The target is YafP, a putative N-acetyltransferase from bacteria, shown here as a sequence that may be only one domain of the protein. The binder is a 65-residue minibinder.

Target sequence: MKKMKMEYKKAMANDTGRIVSLVHHTIMTVYPQYYPEKVVDFFCGLHCEKNIRRDVEKGNVGIVYSGERLAGTGSFDRNHITRVYVAPEFQRQGYGSFIMEQLEERIGQYHDEIILDTSLPASTMYERRGYKTLRHERIDVGGGVMLVYEVMKKECKER

Starting binder sequence: MKEIREFLAKVEPVFIFIDPDDPSIAVVYYFENGELKKRYFRVNREEAEEIKKKSKPWYKKLLKR

Structure prediction before any mutation:
């Protein structure tokens, strides 16, 4: 099977709205499978336009196109991967792995280890990439609803 | 299926899901002595579908409200 060519580009300020739309669409489409509405709302608020705009302005956000369609985005802050989202229609086609490769390469230039926070359903994907669980954390998202997530770490081979 | 069912009867499960990338793997998060732990079980297709139906959002956890 012939693979689509993927390009990882640095996001610019005028990409912000498109990135927000992709992230929110992905959350609203996928997360209700696992989470109640209050948790879905929490995640959309966490990835609000203000926060994404700030990260784009820092130069820490990348985007991936499939042809002319925005397929996914990734972001980091120092040695932390902070966002990895692939639009639902492009999932399971290698975009997530490609974004992770790009982030790991960039972080690995300056850091010995990469850290990320992941939802429990996504943890096995990171384990396959060599991440190990450091700990679990809990957040009260309101109304007695507790969100549990994993903090995971991977050692960089080259620095 | 019997192995995962027996395990769930012995522990307090927090969250159960089927690995999105390998539907033959069930992941069980549970509390043991106040610590959150996870364990993997191999399941067949029918077991996976049954677990998906019974795997509820994590808000069913032991939080006492």
């Amino acid at each position: 099977m012939k693979k689509m060519k993927m390009e990882y580009k640095k996001a610019m300020a005028n990409d912000t709205g498109r990135i927000v739309s992709l992230v929110h669409h992905t959350i609203m489409t996928v997360y209700p499978q696992y989470y109640p509405e209050k948790v879905v709302d929490f995640f959309c608020g966490l990835h609000c336009e203000k926060n994404i705009r700030r990260d784009v302005e820092k130069g820490n956000v990348g985007i991936v196109y499939s042809g002319e369609r925005l397929a996914g985005t990734g972001s980091f802050d120092r040695n932390h991967i902070t966002r990895v989202y692939v639009a639902p229609e492009f999932q399971r086609q290698g975009y997530g792995s490609f974004i992770m490769e790009q982030l790991e390469e960039r972080i690995g230039q300056y850091h010995d280890e990469i850290i990320l926070d992941t939802s429990l359903p996504a943890s096995t994907m990171y384990e396959r990439r060599g991440y190990k669980t450091l700990r679990h954390e809990r957040i009260d998202v309101g109304g007695g609803v507790m969100l549990v997530y994993e903090v995971m770490k991977k050692e960089c081979k080259e620095r | 299926m019997k192995e995962i069912r027996e395990f769930l009867a012995k522990v307090e499960p927090v969250f159960i899901f089927i690995d999105p990338d390998d539907p033959s793997i069930a992941v069980v998060y549970y509390f043991e002595n106040g610590e959150l732990k996870k364990r993997y079980f191999r399941v067949n297709r029918e077991e996976a579908e049954e677990i998906k139906k019974k795997s509820k959002p994590w808000y069913k956890k032991l939080l006492k409200r």

The site on the target combines a greasy, aromatic patch with charged surroundings. Target residues Tyr34, Tyr35 and Pro36 lie beside a helix bearing Leu120, Pro121 and Thr124. Acidic Glu127 and Glu150 and basic Arg92, Arg128 and Arg138 surround them, and a strand offers His136, Met146 and Val148. The starting binder meets this surface with three strands, the loop after the first, and its second helix. Every structure and every verdict on binding below is computed; nothing has been measured. Each step alters the working design, meaning the best design so far, and is compared with it.

### Step 1: p.Lys54Leu

Binder residue Lys54 sits on helix 2 and makes no steady contact with the target. The change replaces its charged side chain with a nonpolar one. Binding to the target under p.Lys54Leu is predicted to be improved, and the change is carried forward. Leu54 does not touch the target either. Nearby, binder Tyr59 now packs against target Tyr35, but the contacts do not show how the change at position 54 would bring this about.

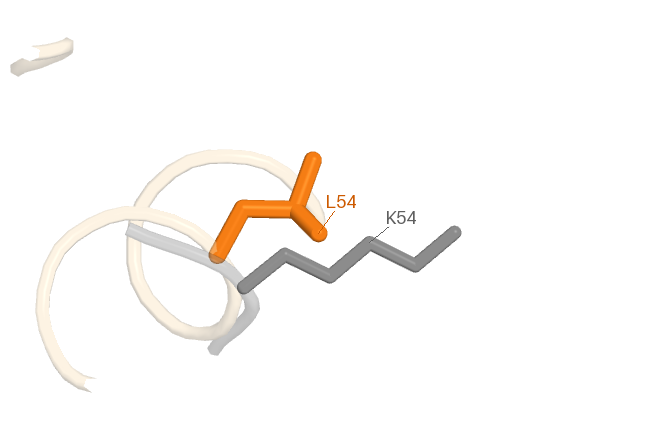
Close-up of p.Lys54Leu, with the old side chain in gray, the new one in orange and no target residue (blue in these views) near enough to be drawn. Only one of the repeated predictions is pictured each time, with dashes for its possible hydrogen bonds; only those that persist from model to model count as bonds in the text.

### Step 2: p.Phe17Ile, p.Tyr40Val and p.Arg65Tyr

Phe17, on binder strand 1, packs against target Leu120, Pro121 and Thr124. Tyr40, on strand 3, hydrogen-bonds to target Glu127, while Arg65, at the end of the chain, has no steady contact. With these three changes, the binder may well bind the target less avidly, according to the prediction, and the working design stands. The new complex is not modelled confidently enough to read its contacts. Losing an aromatic ring at 17 and a polar group at 40 could both plausibly hurt, but the changes cannot be separated.

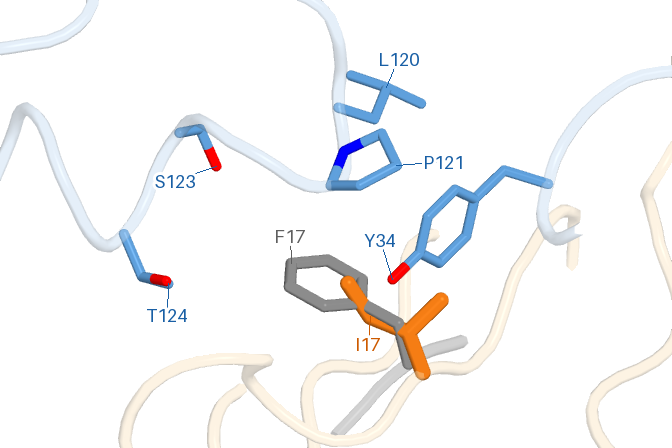
Close-up of p.Phe17Ile near target residues Tyr34, Leu120, Pro121, Ser123 and Thr124.

### Step 3: p.Tyr29Phe and p.Pro57Glu

Tyr29, on binder strand 2, packs against target Leu120 and Glu150 and hydrogen-bonds to Ser123 and Glu150. Pro57, on helix 2, has no steady contact in the working design. Under p.Tyr29Phe and p.Pro57Glu together, the interface with the target is expected to become stronger, and both changes are kept. Phe29 holds its packing but gives up the hydrogen bonds; Glu57 touches nothing steadily. Elsewhere, binder Phe15 gains packing on target Tyr35, and Tyr59 hydrogen-bonds to the backbone of Met146. The ring at 29 seems to matter more than its hydroxyl, though the pair is untested apart.

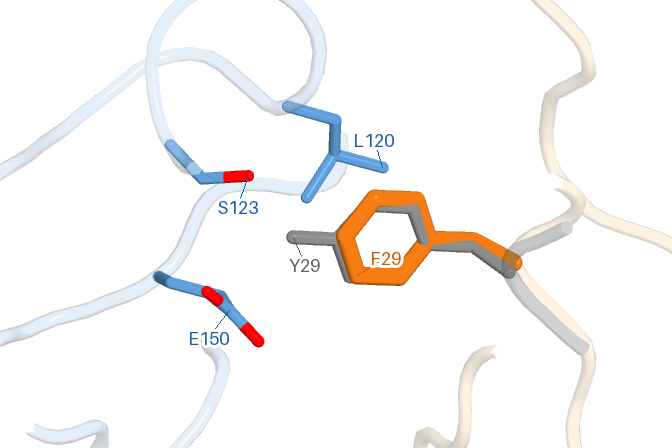
Close-up of p.Tyr29Phe near target residues Leu120, Ser123 and Glu150.

### Step 4: p.Asp19Arg, p.Phe31Asp and p.Glu35Gln

Asp19, in the binder loop after strand 1, forms a salt bridge with target Arg128. Phe31, on strand 2, packs against target His136 and Arg138, and Glu35, on strand 3, only grazes His136. Predicted affinity after the three changes stands far below that of the working design, which is retained. No reliable contacts can be read from the new model. A likely contributor is charge: Arg19 would place a positive side chain where a negative one had paired with Arg128. Replacing the greasy Phe31 with an acid may add to the loss.

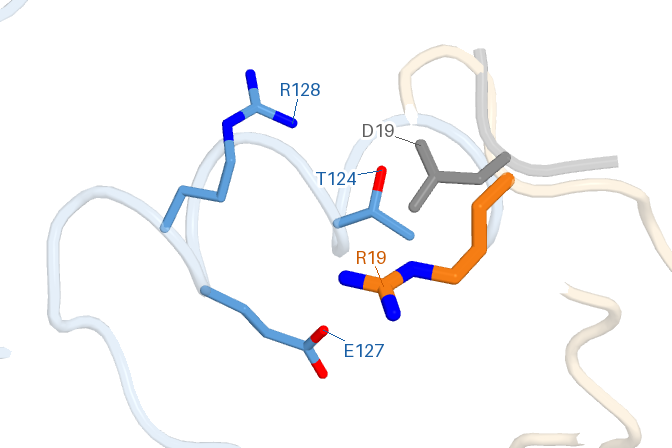
Close-up of p.Asp19Arg near target residues Thr124, Glu127 and Arg128.

### Step 5: p.Phe15Met

Phe15, on binder strand 1, packs against target Tyr34, Tyr35, Leu120 and Pro121. Modelling suggests that, upon p.Phe15Met, the binder gains affinity for the target, and Met15 joins the working design. It still packs against Tyr35, Leu120 and Pro121, though no longer steadily against Tyr34. Methionine is nonpolar and flexible, so it may fit this greasy patch better than a rigid ring does; the contact list alone does not explain the gain.

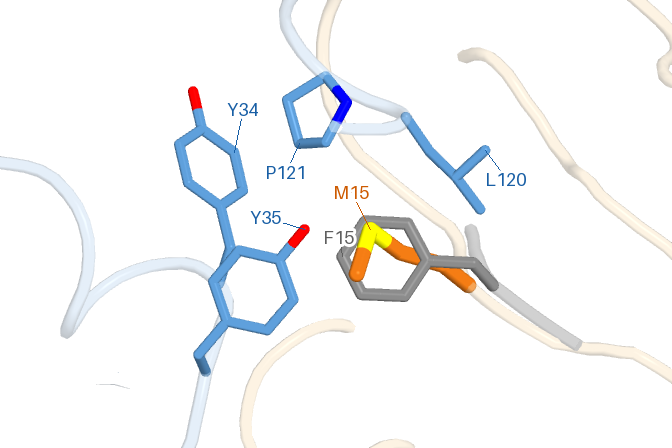
Close-up of p.Phe15Met near target residues Tyr34, Tyr35, Leu120 and Pro121.

### Step 6: p.Lys52Arg

Lys52, on binder helix 2, has no steady contact with the target. Binding to the target under p.Lys52Arg is predicted to be preserved, so the working design keeps lysine. Arg52 makes no steady contact either. One positive side chain replaces another away from the interface, which fits the lack of effect.

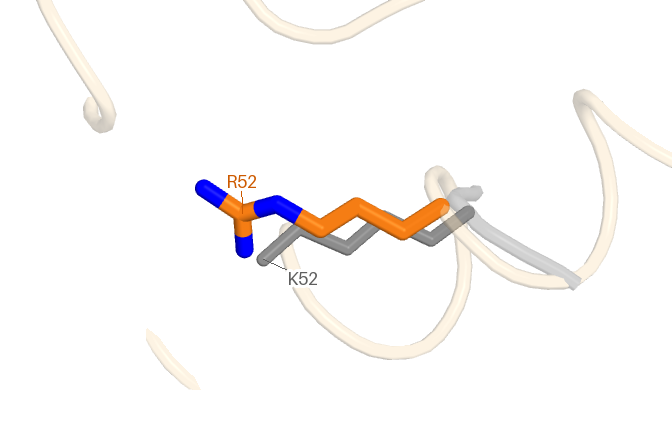
Close-up of p.Lys52Arg, with no target residue near enough to be drawn.

### Step 7: p.Lys56Val and p.Tyr59Leu

Both residues lie on binder helix 2. Lys56 grazes target Gln33, whereas Tyr59 packs against Tyr35, Pro36 and Val39 and hydrogen-bonds to the backbone of Met146. With both changes, the binder may well bind the target just as before, by the model's estimate, and neither is adopted. Val56 lightly touches Tyr34, Tyr35 and Pro36, while Leu59 has no steady contact. Given how much Tyr59 gives up, the contacts do not explain the even result; one change may offset the other.

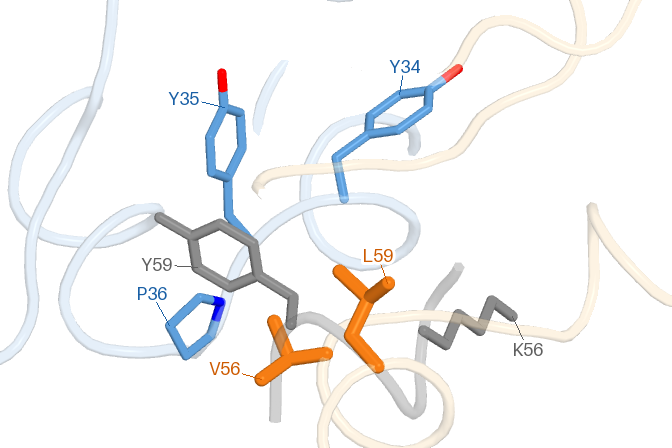
Close-up of p.Tyr59Leu and p.Lys56Val near target residues Tyr34, Tyr35 and Pro36, with the old binder laid onto the new pose.

### Step 8: p.Val27Lys

Val27, on binder strand 2, just brushes target Thr124. Under p.Val27Lys, the interface with the target is expected to become weaker, and valine stays. Yet Lys27 gains contacts: it packs against Thr124, hydrogen-bonds to Ser123 and forms a salt bridge with Glu127. Added contacts therefore do not guarantee a better prediction. The cost of burying part of a charged side chain may outweigh them, but the contacts do not settle this.

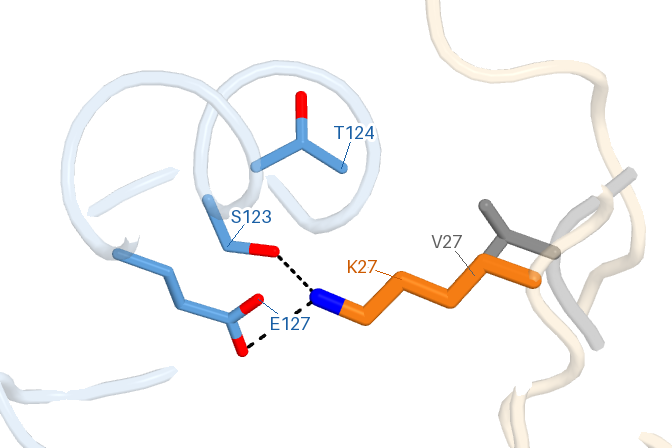
Close-up of p.Val27Lys near target residues Ser123, Thr124 and Glu127.

### Step 9: p.Pro20Lys and p.Leu63Trp

Pro20, in the binder loop after strand 1, hydrogen-bonds through its backbone to target Arg92. Leu63, on helix 2, packs against target Pro36 and Val145. Predicted affinity after the two changes stands level with that of the working design, which is left as it is. Lys20 keeps the backbone hydrogen bond, and Trp63 packs against the same two residues. Since the contacts at both positions survive, an even outcome is unsurprising.

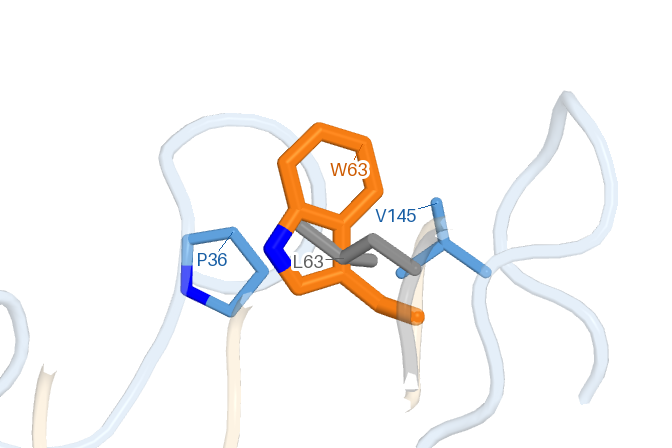
Close-up of p.Leu63Trp near target residues Pro36 and Val145.

### Step 10: p.Glu35Ala, p.Leu36Arg and p.Tyr40Leu

All three lie on binder strand 3. Glu35 grazes target His136; Leu36 packs against His136, Val148 and Glu150; Tyr40 hydrogen-bonds to Glu127. Modelling suggests that, upon these changes, the binder loses much of its affinity for the target, and none is kept. Arg36 gains a salt bridge with Glu150 and a hydrogen bond to Thr133 but no longer packs against Val148. Leu40 and Ala35 have no steady contact. The lost greasy packing at 36 and the lost hydrogen bond at 40 are both plausible causes, unresolved here.

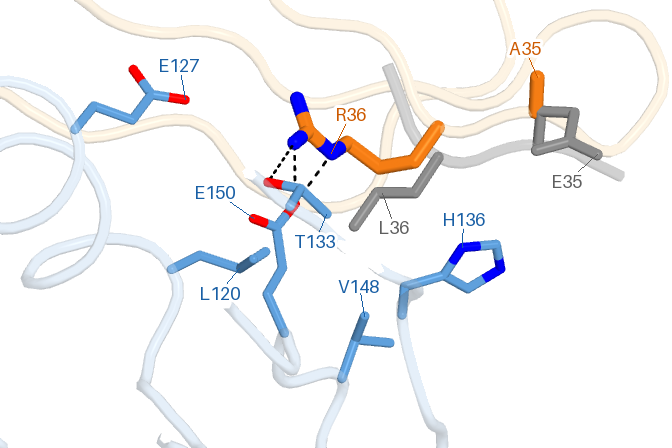
Close-up of p.Leu36Arg and p.Glu35Ala near target residues Leu120, Glu127, Thr133, His136, Val148 and Glu150.

### Step 11: p.Phe17Val, p.Ile18Trp and p.Phe31Leu

On binder strand 1, Phe17 packs against target Tyr34, Leu120 and Pro121, and Ile18 brushes Tyr34. On strand 2, Phe31 packs against His136, Arg138 and Val148. Binding to the target under these three changes is predicted to be impaired, so the working design is unchanged. Val17 loses Leu120, Leu31 only skims His136 and Arg138, and Trp18 does no more than Ile18 did. Smaller side chains without rings probably cover less of the target at 17 and 31, though neither is tested alone.

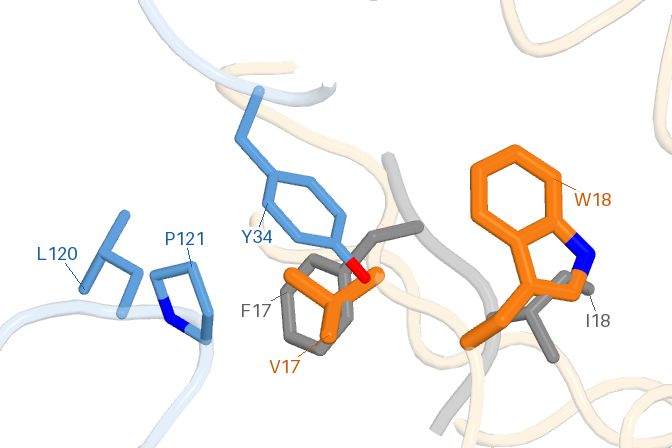
Close-up of p.Phe17Val and p.Ile18Trp near target residues Tyr34, Leu120 and Pro121.

### Step 12: p.Lys52Arg, p.Lys60Val and p.Leu62Phe

These three binder residues sit on helix 2, and none has a steady contact with the target. With the changes combined, the binder may well bind the target more avidly, the model predicts, and all three enter the working design. Val60 now packs against target Pro36, Arg52 grazes Gln33, and Phe62 touches nothing steadily. A nonpolar side chain suits Pro36 better than a charged one. Because p.Lys52Arg alone made no difference on this same background, the gain more likely involves Val60, Phe62 or the combination.

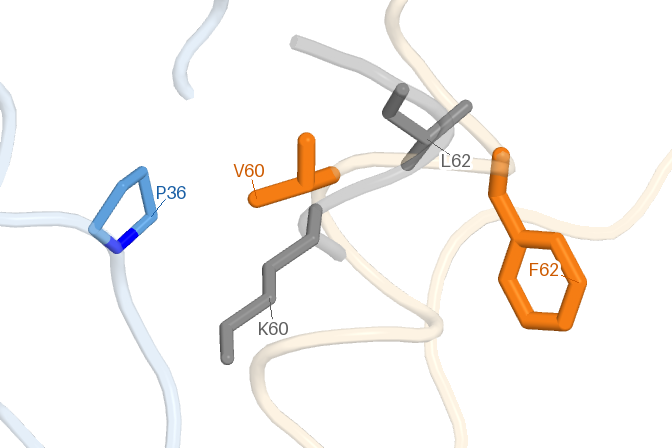
Close-up of p.Lys60Val and p.Leu62Phe near target residue Pro36.

### Step 13: p.Asp21His

Asp21, in the binder loop after strand 1, forms salt bridges with target Arg92 and Arg128. Under p.Asp21His, the interface with the target is expected to become weaker, and aspartate stays. His21 hydrogen-bonds to Arg92 and packs against Met125, but both salt bridges are gone. Losing a negative charge between two arginines is the probable reason.

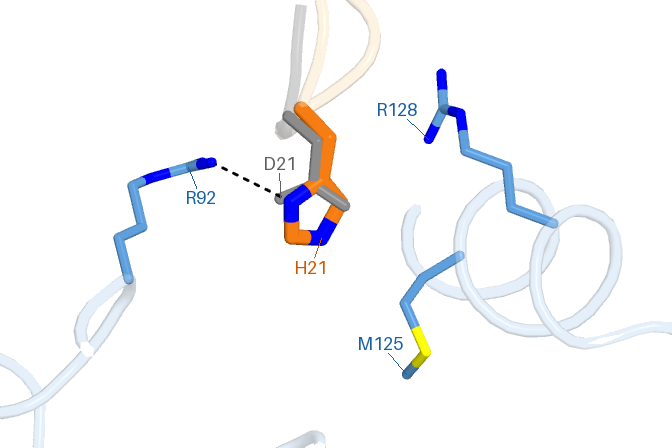
Close-up of p.Asp21His near target residues Arg92, Met125 and Arg128.

### Step 14: p.Pro20Tyr, p.Phe29Val and p.Ser55His

Binder Pro20 offers its backbone hydrogen bond to target Arg92, Phe29 packs against Leu120 and Glu150, and Ser55, on helix 2, grazes Gln33 and Tyr34. Predicted affinity after the three changes stands far below that of the working design, which carries on unaltered. Tyr20 keeps the backbone bond and adds packing on Arg92 and a hydrogen bond to Gln91. His55 packs against Tyr34 and hydrogen-bonds to its backbone. Val29 keeps Leu120 but loses Glu150. The smaller side chain at 29 may be to blame, but no change is isolated.

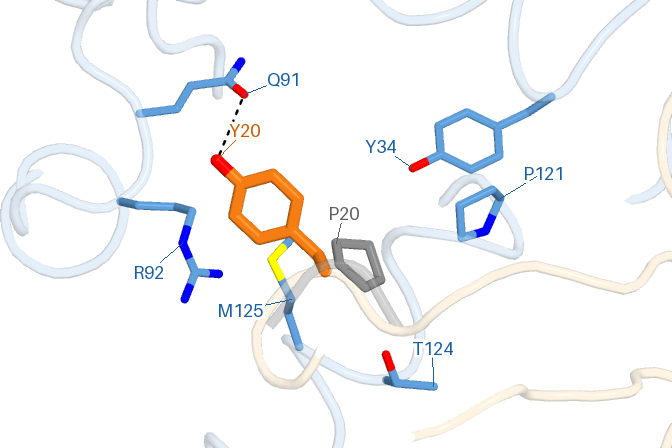
Close-up of p.Pro20Tyr near target residues Tyr34, Gln91, Arg92, Pro121, Thr124 and Met125.

### Step 15: p.Phe17His

Phe17 packs against target Tyr34, Leu120, Pro121 and Thr124. Modelling suggests that, upon p.Phe17His, the binder loses a great deal of affinity for the target, and phenylalanine remains. His17 still packs against Tyr34 and Pro121 but not Leu120 or Thr124. Histidine has a ring, but a smaller and more polar one, which probably suits this greasy patch poorly.

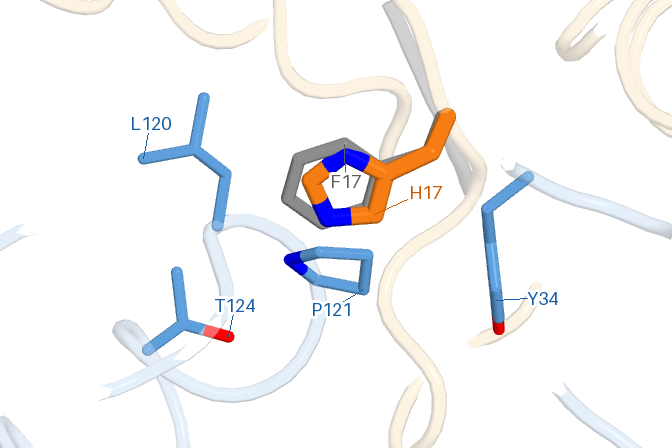
Close-up of p.Phe17His near target residues Tyr34, Leu120, Pro121 and Thr124.

### Step 16: p.Ile18Gln and p.Asp21Glu

Binder Ile18 brushes target Tyr34, and Asp21 holds its salt bridges with Arg92 and Arg128. Binding to the target under the two changes is predicted to be impaired, and neither is taken up. Gln18 brushes Tyr34 as before. Glu21 keeps Arg128 and packs against Met125 but loses Arg92. The same charge on a longer side chain may not serve both arginines, though p.Ile18Gln could share the blame.

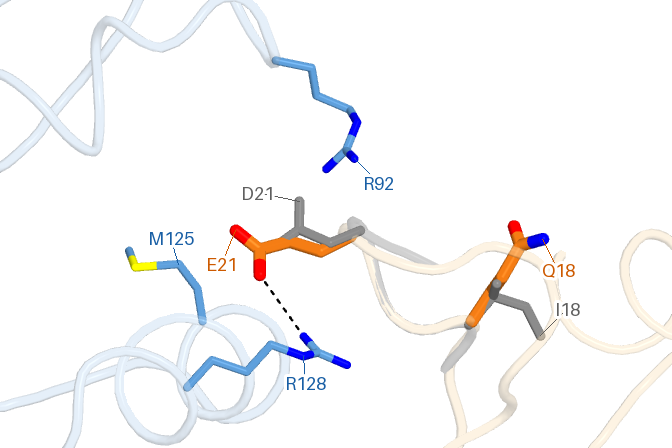
Close-up of p.Asp21Glu and p.Ile18Gln near target residues Arg92, Met125 and Arg128.

### The best design

The best design overall is the one reached at Step 12. It carries p.Phe15Met, p.Tyr29Phe, p.Lys52Arg, p.Lys54Leu, p.Pro57Glu, p.Lys60Val and p.Leu62Phe, and is predicted to bind far better than the starting binder.

Final binder sequence: MKEIREFLAKVEPVMIFIDPDDPSIAVVFYFENGELKKRYFRVNREEAEEIRKLSKEWYVKFLKR

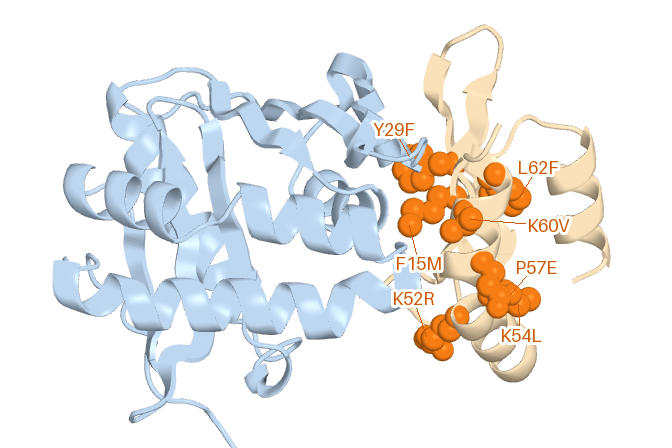
The whole final complex, with the target in pale blue, the binder in pale orange and the side chains that differ from the start as orange spheres.

### What this target wants from a binder

The predictions favor a greasy core flanked by well-placed charge. Binder position 17 asks for phenylalanine against target Tyr34, Leu120, Pro121 and Thr124: histidine alone is far worse, and isoleucine and valine appear only in losing combinations. Position 15 favors methionine over phenylalanine. At 29, phenylalanine seems to serve at least as well as tyrosine, while valine belongs to a poor set. Phenylalanine at 31 and leucine at 36 look worth keeping beside His136, with less certainty, as their replacements were never tested alone.

Around that core, aspartate at 21 suits Arg92 and Arg128; histidine is worse, and glutamate may be. Aspartate at 19, facing Arg128, and tyrosine at 40, bonded to Glu127, also seem useful, again on combined evidence. On helix 2, a nonpolar residue at 60 can meet Pro36, and positions 52, 56, 59 and 63 appear more forgiving in the changes tried.

What to avoid is a positive charge facing Arg128, shrinking or polar replacements at 17, and lysine at 27, whose extra contacts bring no predicted benefit. Contacts are a guide here, not a guarantee: some favorable changes, such as p.Lys54Leu, touch the target nowhere.